# Side-chain chemistry at a minibinder interface with a SirA family protein

A site that sets nonpolar side chains beside long, positively charged ones poses a double problem: a binder has to cover the nonpolar surface while leaving the charges either paired or in water. The target here, a SirA family protein from Actinomycetota (possibly a single domain of it), presented such a site to a minibinder of 79 residues. All structures were computed, as was each verdict on whether a mutation helped, harmed or left binding alone; nothing was measured.

Target sequence: MTDNVLTVDCSGLSCPEPALAAKKALTSTKSGIVEVLVDSTTSRDNVLRAGKRACWAGEALERDEGGFRVVFRK

Starting binder sequence: SPGRRRRQREFLNLLVEFLADSIEDTAETEREARRLVDYHISWGIRNHAPNAPDFQRRIIRRLRRRGREAWARRLARAQ

The predicted pose of the binder on its target:
Amino acid sequence: MTDNVLTVDCSGLSCPEPALAAKKALTSTKSGIVEVLVDSTTSRDNVLRAGKRACWAGEALERDEGGFRVVFRK
Amino acid sequence: SPGRRRRQREFLNLLVEFLADSIEDTAETEREARRLVDYHISWGIRNHAPNAPDFQRRIIRRLRRRGREAWARRLARAQ
Repeated sequence: MTDNVLTVDCSGLSCPEPALAAKKALTSTKSGIVEVLVDSTTSRDNVLRAGKRACWAGEALERDEGGFRVVFRK
Repeated sequence: SPGRRRRQREFLNLLVEFLADSIEDTAETEREARRLVDYHISWGIRNHAPNAPDFQRRIIRRLRRRGREAWARRLARAQ
């Protein structure tokens, strides 16, 4: 199976929707790479916390086009 | 319809868990916890949740099940 990144595009969504979508994706994915796209630091932080509670190691990176890409690996 | 009610219940459960996590992880004062609850009740009413009192009861019950009796008591007292 190829190593595919699951991308959860939460652009345009506000608190709490990005964190809810991230939690759903991370709890339903066994392993691999999941990235979540968000527009605000509030959503970035909420998504990072959701990932930590789901036992996924996460890191947030600023996007060139604005906003954040939160990348989880497990 | 049964499908709609099931999706609403699943969404409510997910939101309640997120809110309980947020209180545990970020709130340092009763005021901060109250603001999180109030925001998410208001957001839920506008978007998905049909009943604000049921939503608050679920959050309080979830905090109690997590052993967060002090938080549960504080949030229940204001109502």

Target Cys15 and Pro16, in a loop, formed a nonpolar patch with the helical Ala19 and Leu20, while Lys23, Lys24, Arg49 and Arg53 supplied positive charge. In the starting model, binder helix 1 met the patch with Phe11, Leu15 and Phe18, and formed salt bridges through Asp21, Glu24 and Asp25. Helix 2 set Tyr39, His40 and Trp43 against the target loop. Each trial was built on the best design so far, called the current lead, and compared with it.

## The nonpolar patch and the target loop

Trial 1, F18Y/G44A, scored above the starting design. Binder Phe18 had packed against target Pro16, Ala19, Leu20 and Asn46, whereas the tyrosine, with a hydroxyl added to the ring, kept only Ala19 and Leu20. Binder Trp43 gained contact with Leu20, and binder Leu15 left Pro16. Position 44, in helix 2, had no consistent target contact before or after, although alanine generally supports a helix better than glycine. Either mutation could have been responsible, and both were carried forward.

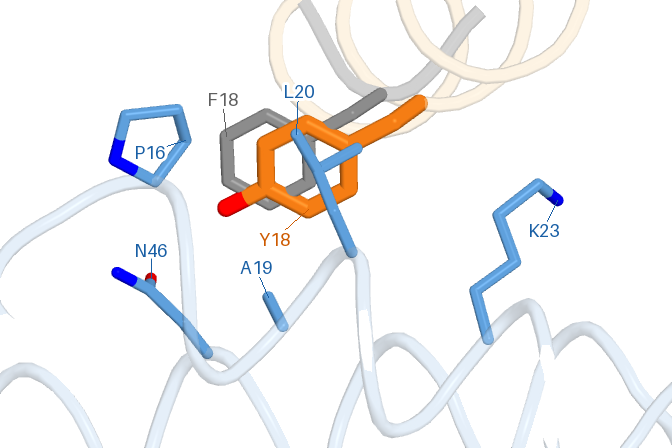
F18Y, with the old side chain in gray, the new one in orange, and target Pro16, Ala19, Leu20, Lys23 and Asn46 in blue. Each close-up shows one of several predicted models, with close polar atoms joined by dashes; the text follows the consensus of the predictions, so the two can differ.

In trial 2, E24G/Y39F greatly reduced predicted binding. In the current lead, binder Glu24 formed a salt bridge with target Arg53, and binder Tyr39 lay against target Cys15 and hydrogen-bonded to its backbone. The variant could not be placed reliably on the target, so its contacts were unknown. Glycine removed a charge and may have loosened helix 1, while phenylalanine lacked the hydroxyl that presumably made the hydrogen bond. Neither was kept.

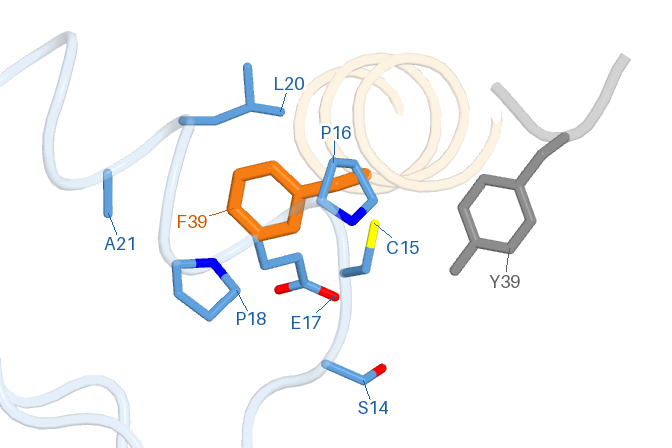
Y39F, overlaid on the earlier design's pose, with target Ser14, Cys15, Pro16, Glu17, Pro18, Leu20 and Ala21.

Trial 3 placed E24I/Y39M at the same positions and also scored far below the current lead, with no dependable model of the complex. Isoleucine could not pair with the charge of target Arg53, and methionine offered target Cys15 neither ring nor hydroxyl. Both trials had removed the same polar groups, suggesting that at least one mattered, without showing which.

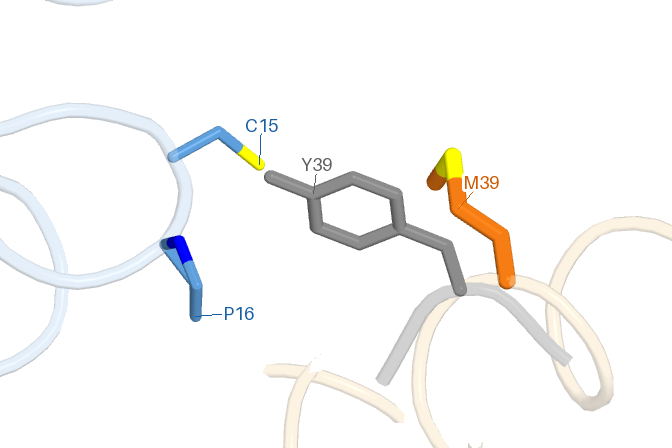
Y39M beside target Cys15 and Pro16.

F11Q/L15A/E24R, all in helix 1, made trial 4 a far poorer predicted binder. Binder Phe11 and Leu15 had both covered target Leu20, a role for which polar glutamine and small alanine seemed ill suited. Arginine at binder position 24 also put a positive charge where an acid had paired with target Arg53. How the variant would sit remained uncertain, and it was discarded.

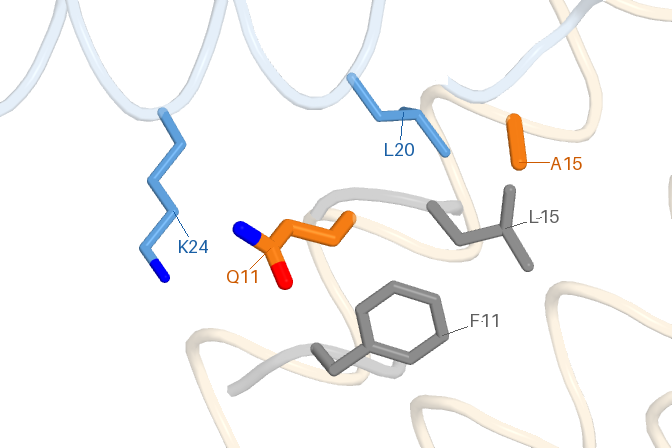
L15A and F11Q with target Leu20 and Lys24.

## The basic rim and its neighbours

Predicted binding improved in trial 5, with E17D/S22E in helix 1. Binder Ser22 had made no lasting target contact, but the longer, negatively charged glutamate formed a salt bridge with target Arg49. Binder position 17 only grazed target Lys23 with either acid. Elsewhere, binder Tyr18 gained packing against Lys23, and binder Asp25 against Arg49. The new salt bridge was a plausible contributor, though it was not tested alone. Both mutations entered the current lead.

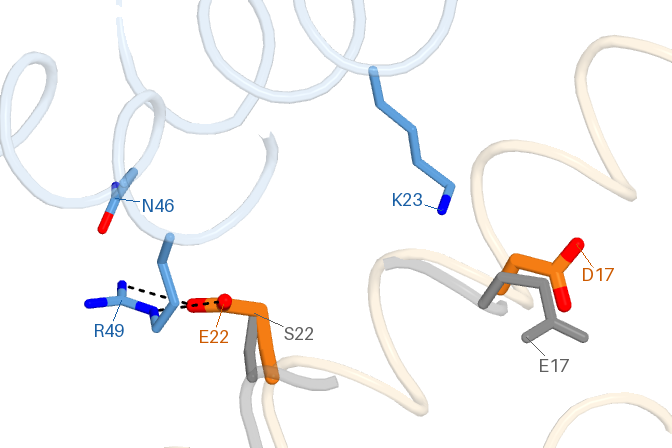
S22E and E17D with target Lys23, Asn46 and Arg49.

Trial 6, L14R/D17P, scored below the current lead. Binder Leu14, in helix 1, had rested against target Leu20, Lys23 and Lys24; the arginine merely brushed Leu20 and Lys23, perhaps because the lysines repelled it. Proline touched Lys23 as lightly as the aspartate had, but its missing backbone hydrogen-bond donor may have distorted the helix. Binder Asp21 lost its salt bridge to Lys23, and the packing gained in trial 5 disappeared.

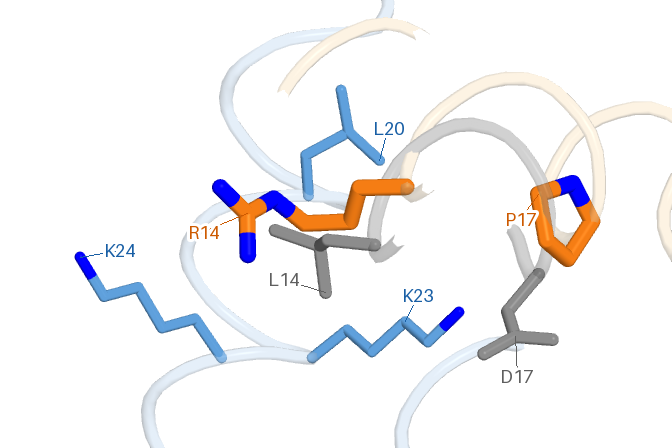
L14R and D17P with target Leu20, Lys23 and Lys24.

With T26D/W43Y, trial 7 was a much poorer predicted binder. At binder position 26, in helix 1, packing against target Arg49 gave way to a salt bridge, while the neighbouring Asp25 lost its contact with that arginine. Binder Trp43 had spanned target Pro16, Glu17 and Leu20. The smaller tyrosine retained Pro16 and Glu17 and hydrogen-bonded to the latter, but no longer reached Leu20. The new polar contacts apparently did not compensate for the lost packing, as can happen when water competes for the same groups.

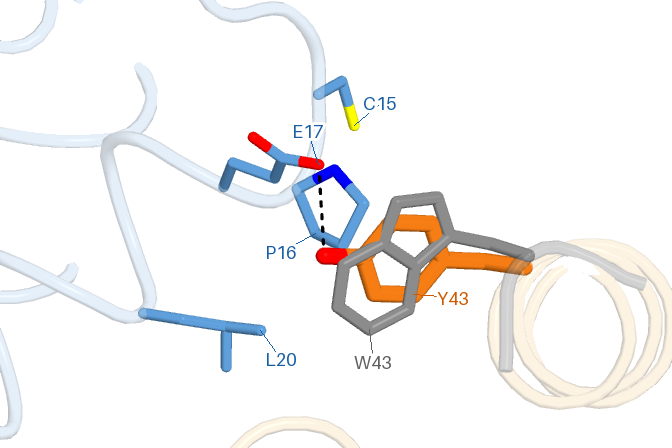
W43Y with target Cys15, Pro16, Glu17 and Leu20.

Trial 8 combined L14V/D17W/D25Q in helix 1, and predicted binding was sharply reduced. No trustworthy arrangement of the complex emerged. Valine, shorter and less suited to helices than leucine, may have failed to span target Leu20, Lys23 and Lys24. Tryptophan put bulk in place of a small acid near Lys23, and glutamine lacked the charge with which binder Asp25 had paired with target Arg53. These effects could not be separated.

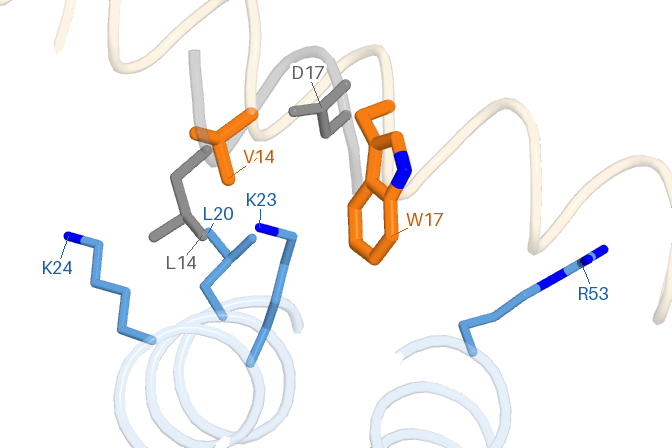
L14V and D17W with target Leu20, Lys23, Lys24 and Arg53.

Y18F/T26E scored far below the current lead in trial 9. The restored binder Phe18 kept target Ala19 and Leu20 but exchanged Lys23 for Pro16, and binder Glu26 added a salt bridge to the existing packing on target Arg49. Binder Phe11 gained contact with Leu20, and binder Glu22 a salt bridge to target Arg53. However, the binder lost its bridges from Asp21 to Lys23 and from Glu24 to Arg53, along with the packing of Asp25 on Arg49. As in trial 7, an extra acid at position 26 may have unsettled its acidic neighbours, although removal of the tyrosine hydroxyl was also a possible cause.

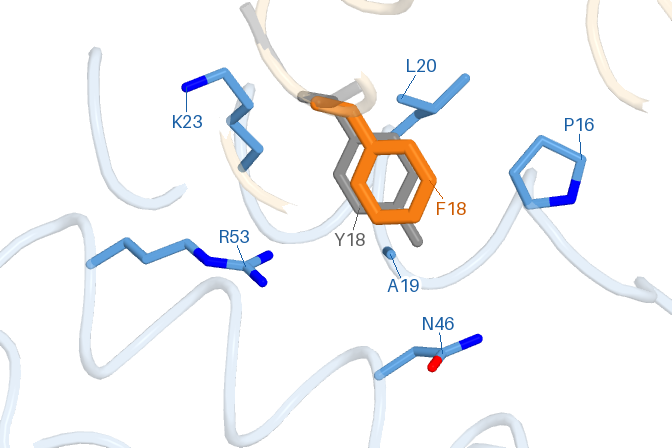
Y18F with target Pro16, Ala19, Leu20, Lys23, Asn46 and Arg53.

## The periphery and the contact face of helix 1

Trial 10, I41R/A49L, yielded a better predicted binder and became the current lead. Neither binder position 41, in helix 2, nor binder position 49, in a loop, consistently touched the target before or after. Nevertheless, binder Phe11 gained packing against target Leu20, while binder Tyr18 formed a hydrogen bond to target Arg49 and binder Glu22 packed against that arginine. An indirect effect through the binder's fold was possible, but the contacts did not establish a cause.

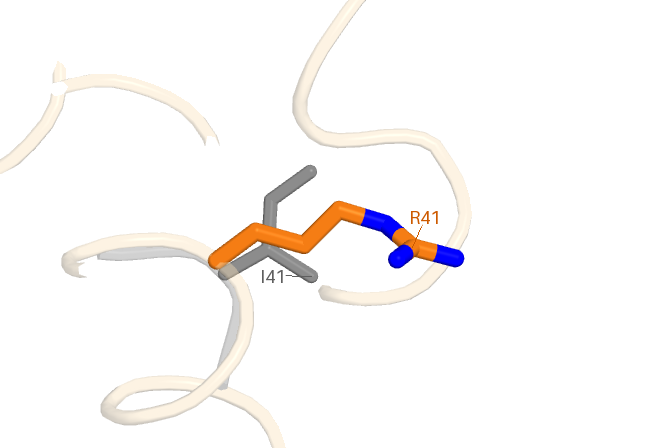
I41R on the binder, with no target residue near enough to be drawn.

In trial 11, L14V/D17V/Y18K reduced predicted binding by a wide margin and left the binder's placement unresolved. In the current lead, binder Tyr18 lay across target Ala19, Leu20 and Lys23 while bonding to Arg49, and binder Asp17 by now formed a salt bridge with Lys23. Lysine replaced the ring with a positive charge near basic target residues. The valines shortened the side chain at position 14 and removed the acid at 17, so each mutation could have contributed.

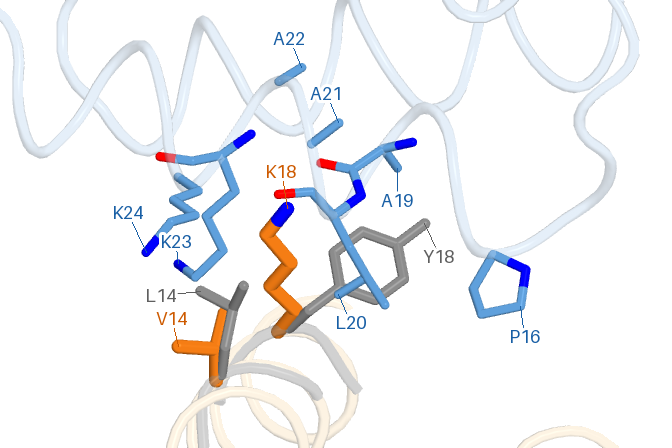
Y18K and L14V, overlaid on the earlier design's pose, with target Pro16, Ala19, Leu20, Ala21, Ala22, Lys23 and Lys24.

L14M/Y18I/H40V, in trial 12, likewise scored far below the current lead and gave no reliable bound structure. Binder Leu14 and Tyr18 had both covered target Leu20 and Lys23, and binder His40 had rested on target Pro16. Every replacement was nonpolar, which suggested that hydrophobicity alone was insufficient. Branched isoleucine and valine offered no flat ring face, and isoleucine had no hydroxyl for target Arg49.

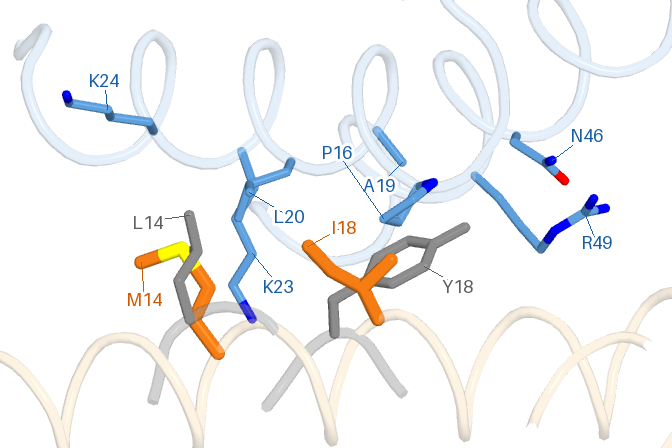
Y18I and L14M with target Pro16, Ala19, Leu20, Lys23, Lys24, Asn46 and Arg49.

Trial 13, D17E/E24Y, was a poorer predicted binder than the current lead. Binder Glu17 preserved the salt bridge to target Lys23 but not the packing, and binder Tyr24 found no stable partner in place of target Arg53. Binder Glu22 picked up Arg53, yet binder Asp21 lost its bridges to Lys23 and Arg53, and Tyr18 its hydrogen bond to target Arg49. The polar contacts thus appeared to act as a network, in which local changes disturbed other pairings.

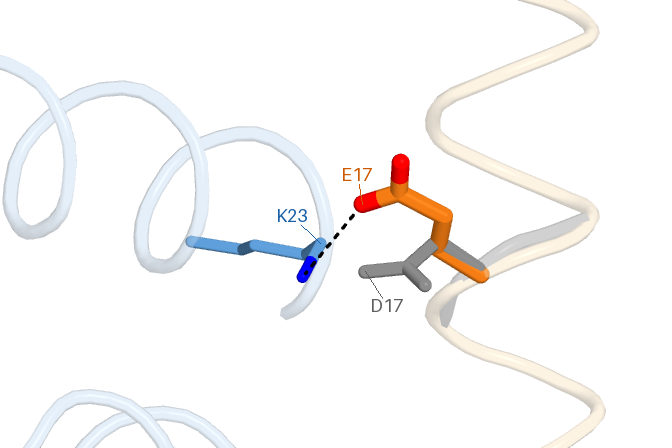
D17E beside target Lys23.

Predicted binding was greatly reduced by F11W/D17V/D21S in trial 14. Binder Asp17 had paired with target Lys23, and binder Asp21 with both Lys23 and Arg53; neither valine nor serine could supply the charge. Tryptophan may also have fitted target Leu20 less well than binder Phe11. These remained inferences, because the variant's position on the target was uncertain.

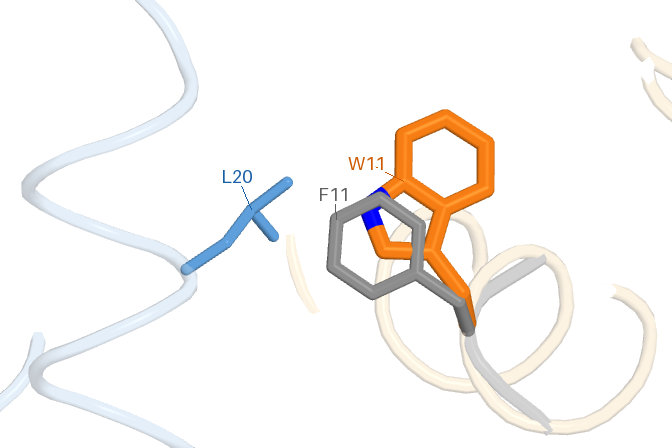
F11W, overlaid on the earlier design's pose, with target Leu20.

## Outlying positions and the central rings

Trial 15, N13D/R34L/P50A, scored above the current lead and replaced it. The mutated binder positions lay in helix 1, helix 2 and a loop, respectively, and none engaged the target steadily in either form. The contacts, which were unchanged, did not explain the gain. A lower net positive charge might have suited the basic site, or the binder's fold might have benefited.

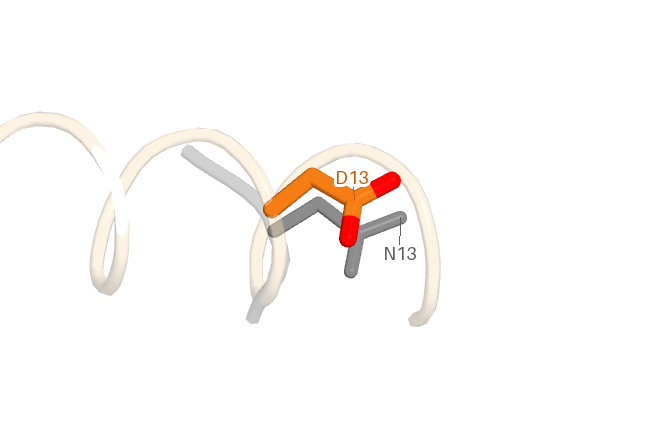
N13D on the binder, with no target residue close enough to show.

Y18H/H40N made trial 16 a far poorer predicted binder. The smaller, more polar histidine at binder position 18 held only target Leu20, giving up Ala19, Lys23 and the hydrogen bond to Arg49. Binder Asn40 scarcely reached target Pro16, on which the histidine ring had rested. Binder Leu15 gained contact with Pro16, but binder Glu22 lost its bridge to Arg49. Thinner coverage of the nonpolar patch was a likely part of the cost.

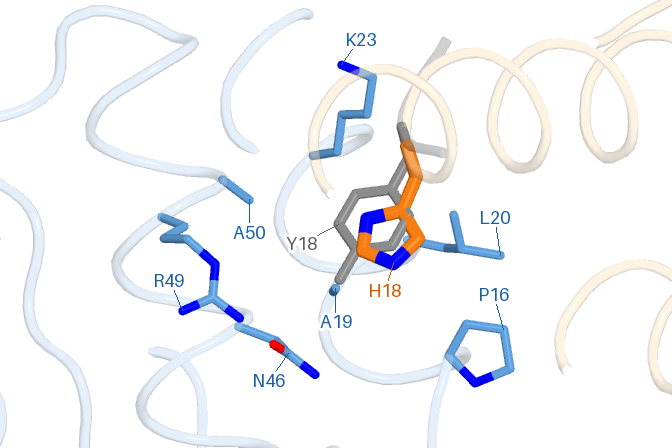
Y18H with target Pro16, Ala19, Leu20, Lys23, Asn46, Arg49 and Ala50.

Trial 17, P2A/R31A/E32Q, left predicted binding essentially unchanged. Binder position 2, in helix 1, and positions 31 and 32, in helix 2, had no persistent target contacts with either set of side chains. Removing an arginine and a glutamate together also preserved the net charge. The mutations were not adopted.

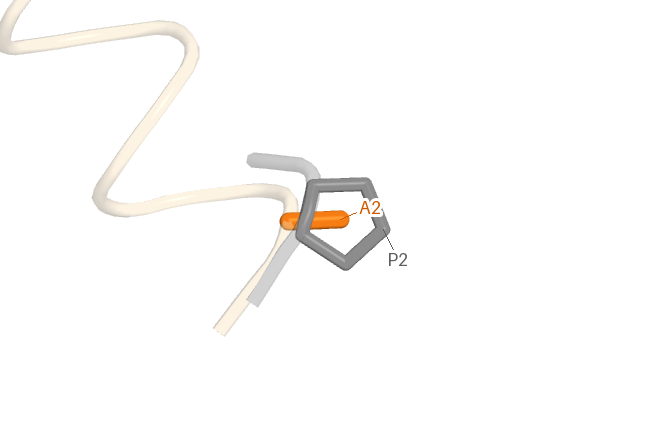
P2A on the binder, with no target residue within drawing range.

## The interface as a whole

The best design overall came from trial 15 and scored far above the start. It carried N13D/E17D/F18Y/S22E/R34L/I41R/G44A/A49L/P50A. Its interface was predicted with confidence, although binder Arg66, in helix 3, remained near the like charge of target Arg53.

Final binder sequence: SPGRRRRQREFLDLLVDYLADEIEDTAETEREALRLVDYHRSWAIRNHLANAPDFQRRIIRRLRRRGREAWARRLARAQ

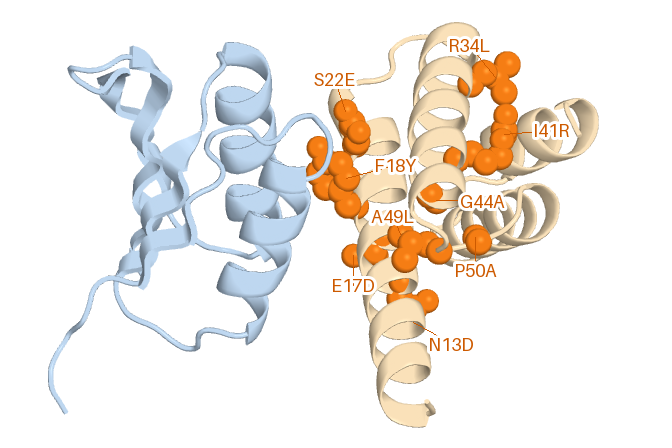
The final complex, with the target in pale blue, the binder in pale orange and side chains that differ from the start as orange spheres.

The predictions favored a binder that covered the nonpolar patch with rings and leucines and met the basic rim with acids. Binder Phe11, Leu14 and Leu15 surrounded target Leu20, and tyrosine at position 18 joined that packing to a hydrogen bond with target Arg49. At the target loop, the favored designs retained binder Tyr39 for the Cys15 backbone, His40 for Pro16, and the broad Trp43 ring reaching from Pro16 to Leu20. Acids at binder positions 17 and 21 served target Lys23, at 22 served Arg49, and at 21, 24 and 25 served Arg53, with neutral Thr26 alongside.

The predictions disfavored variants that removed those acids, added another at position 26, shrank the contacting rings, or put proline or positive charge on the contact face of helix 1. Positions away from the target offered room for predicted gains. Because every trial combined mutations, these preferences were better supported as a pattern than for any single residue.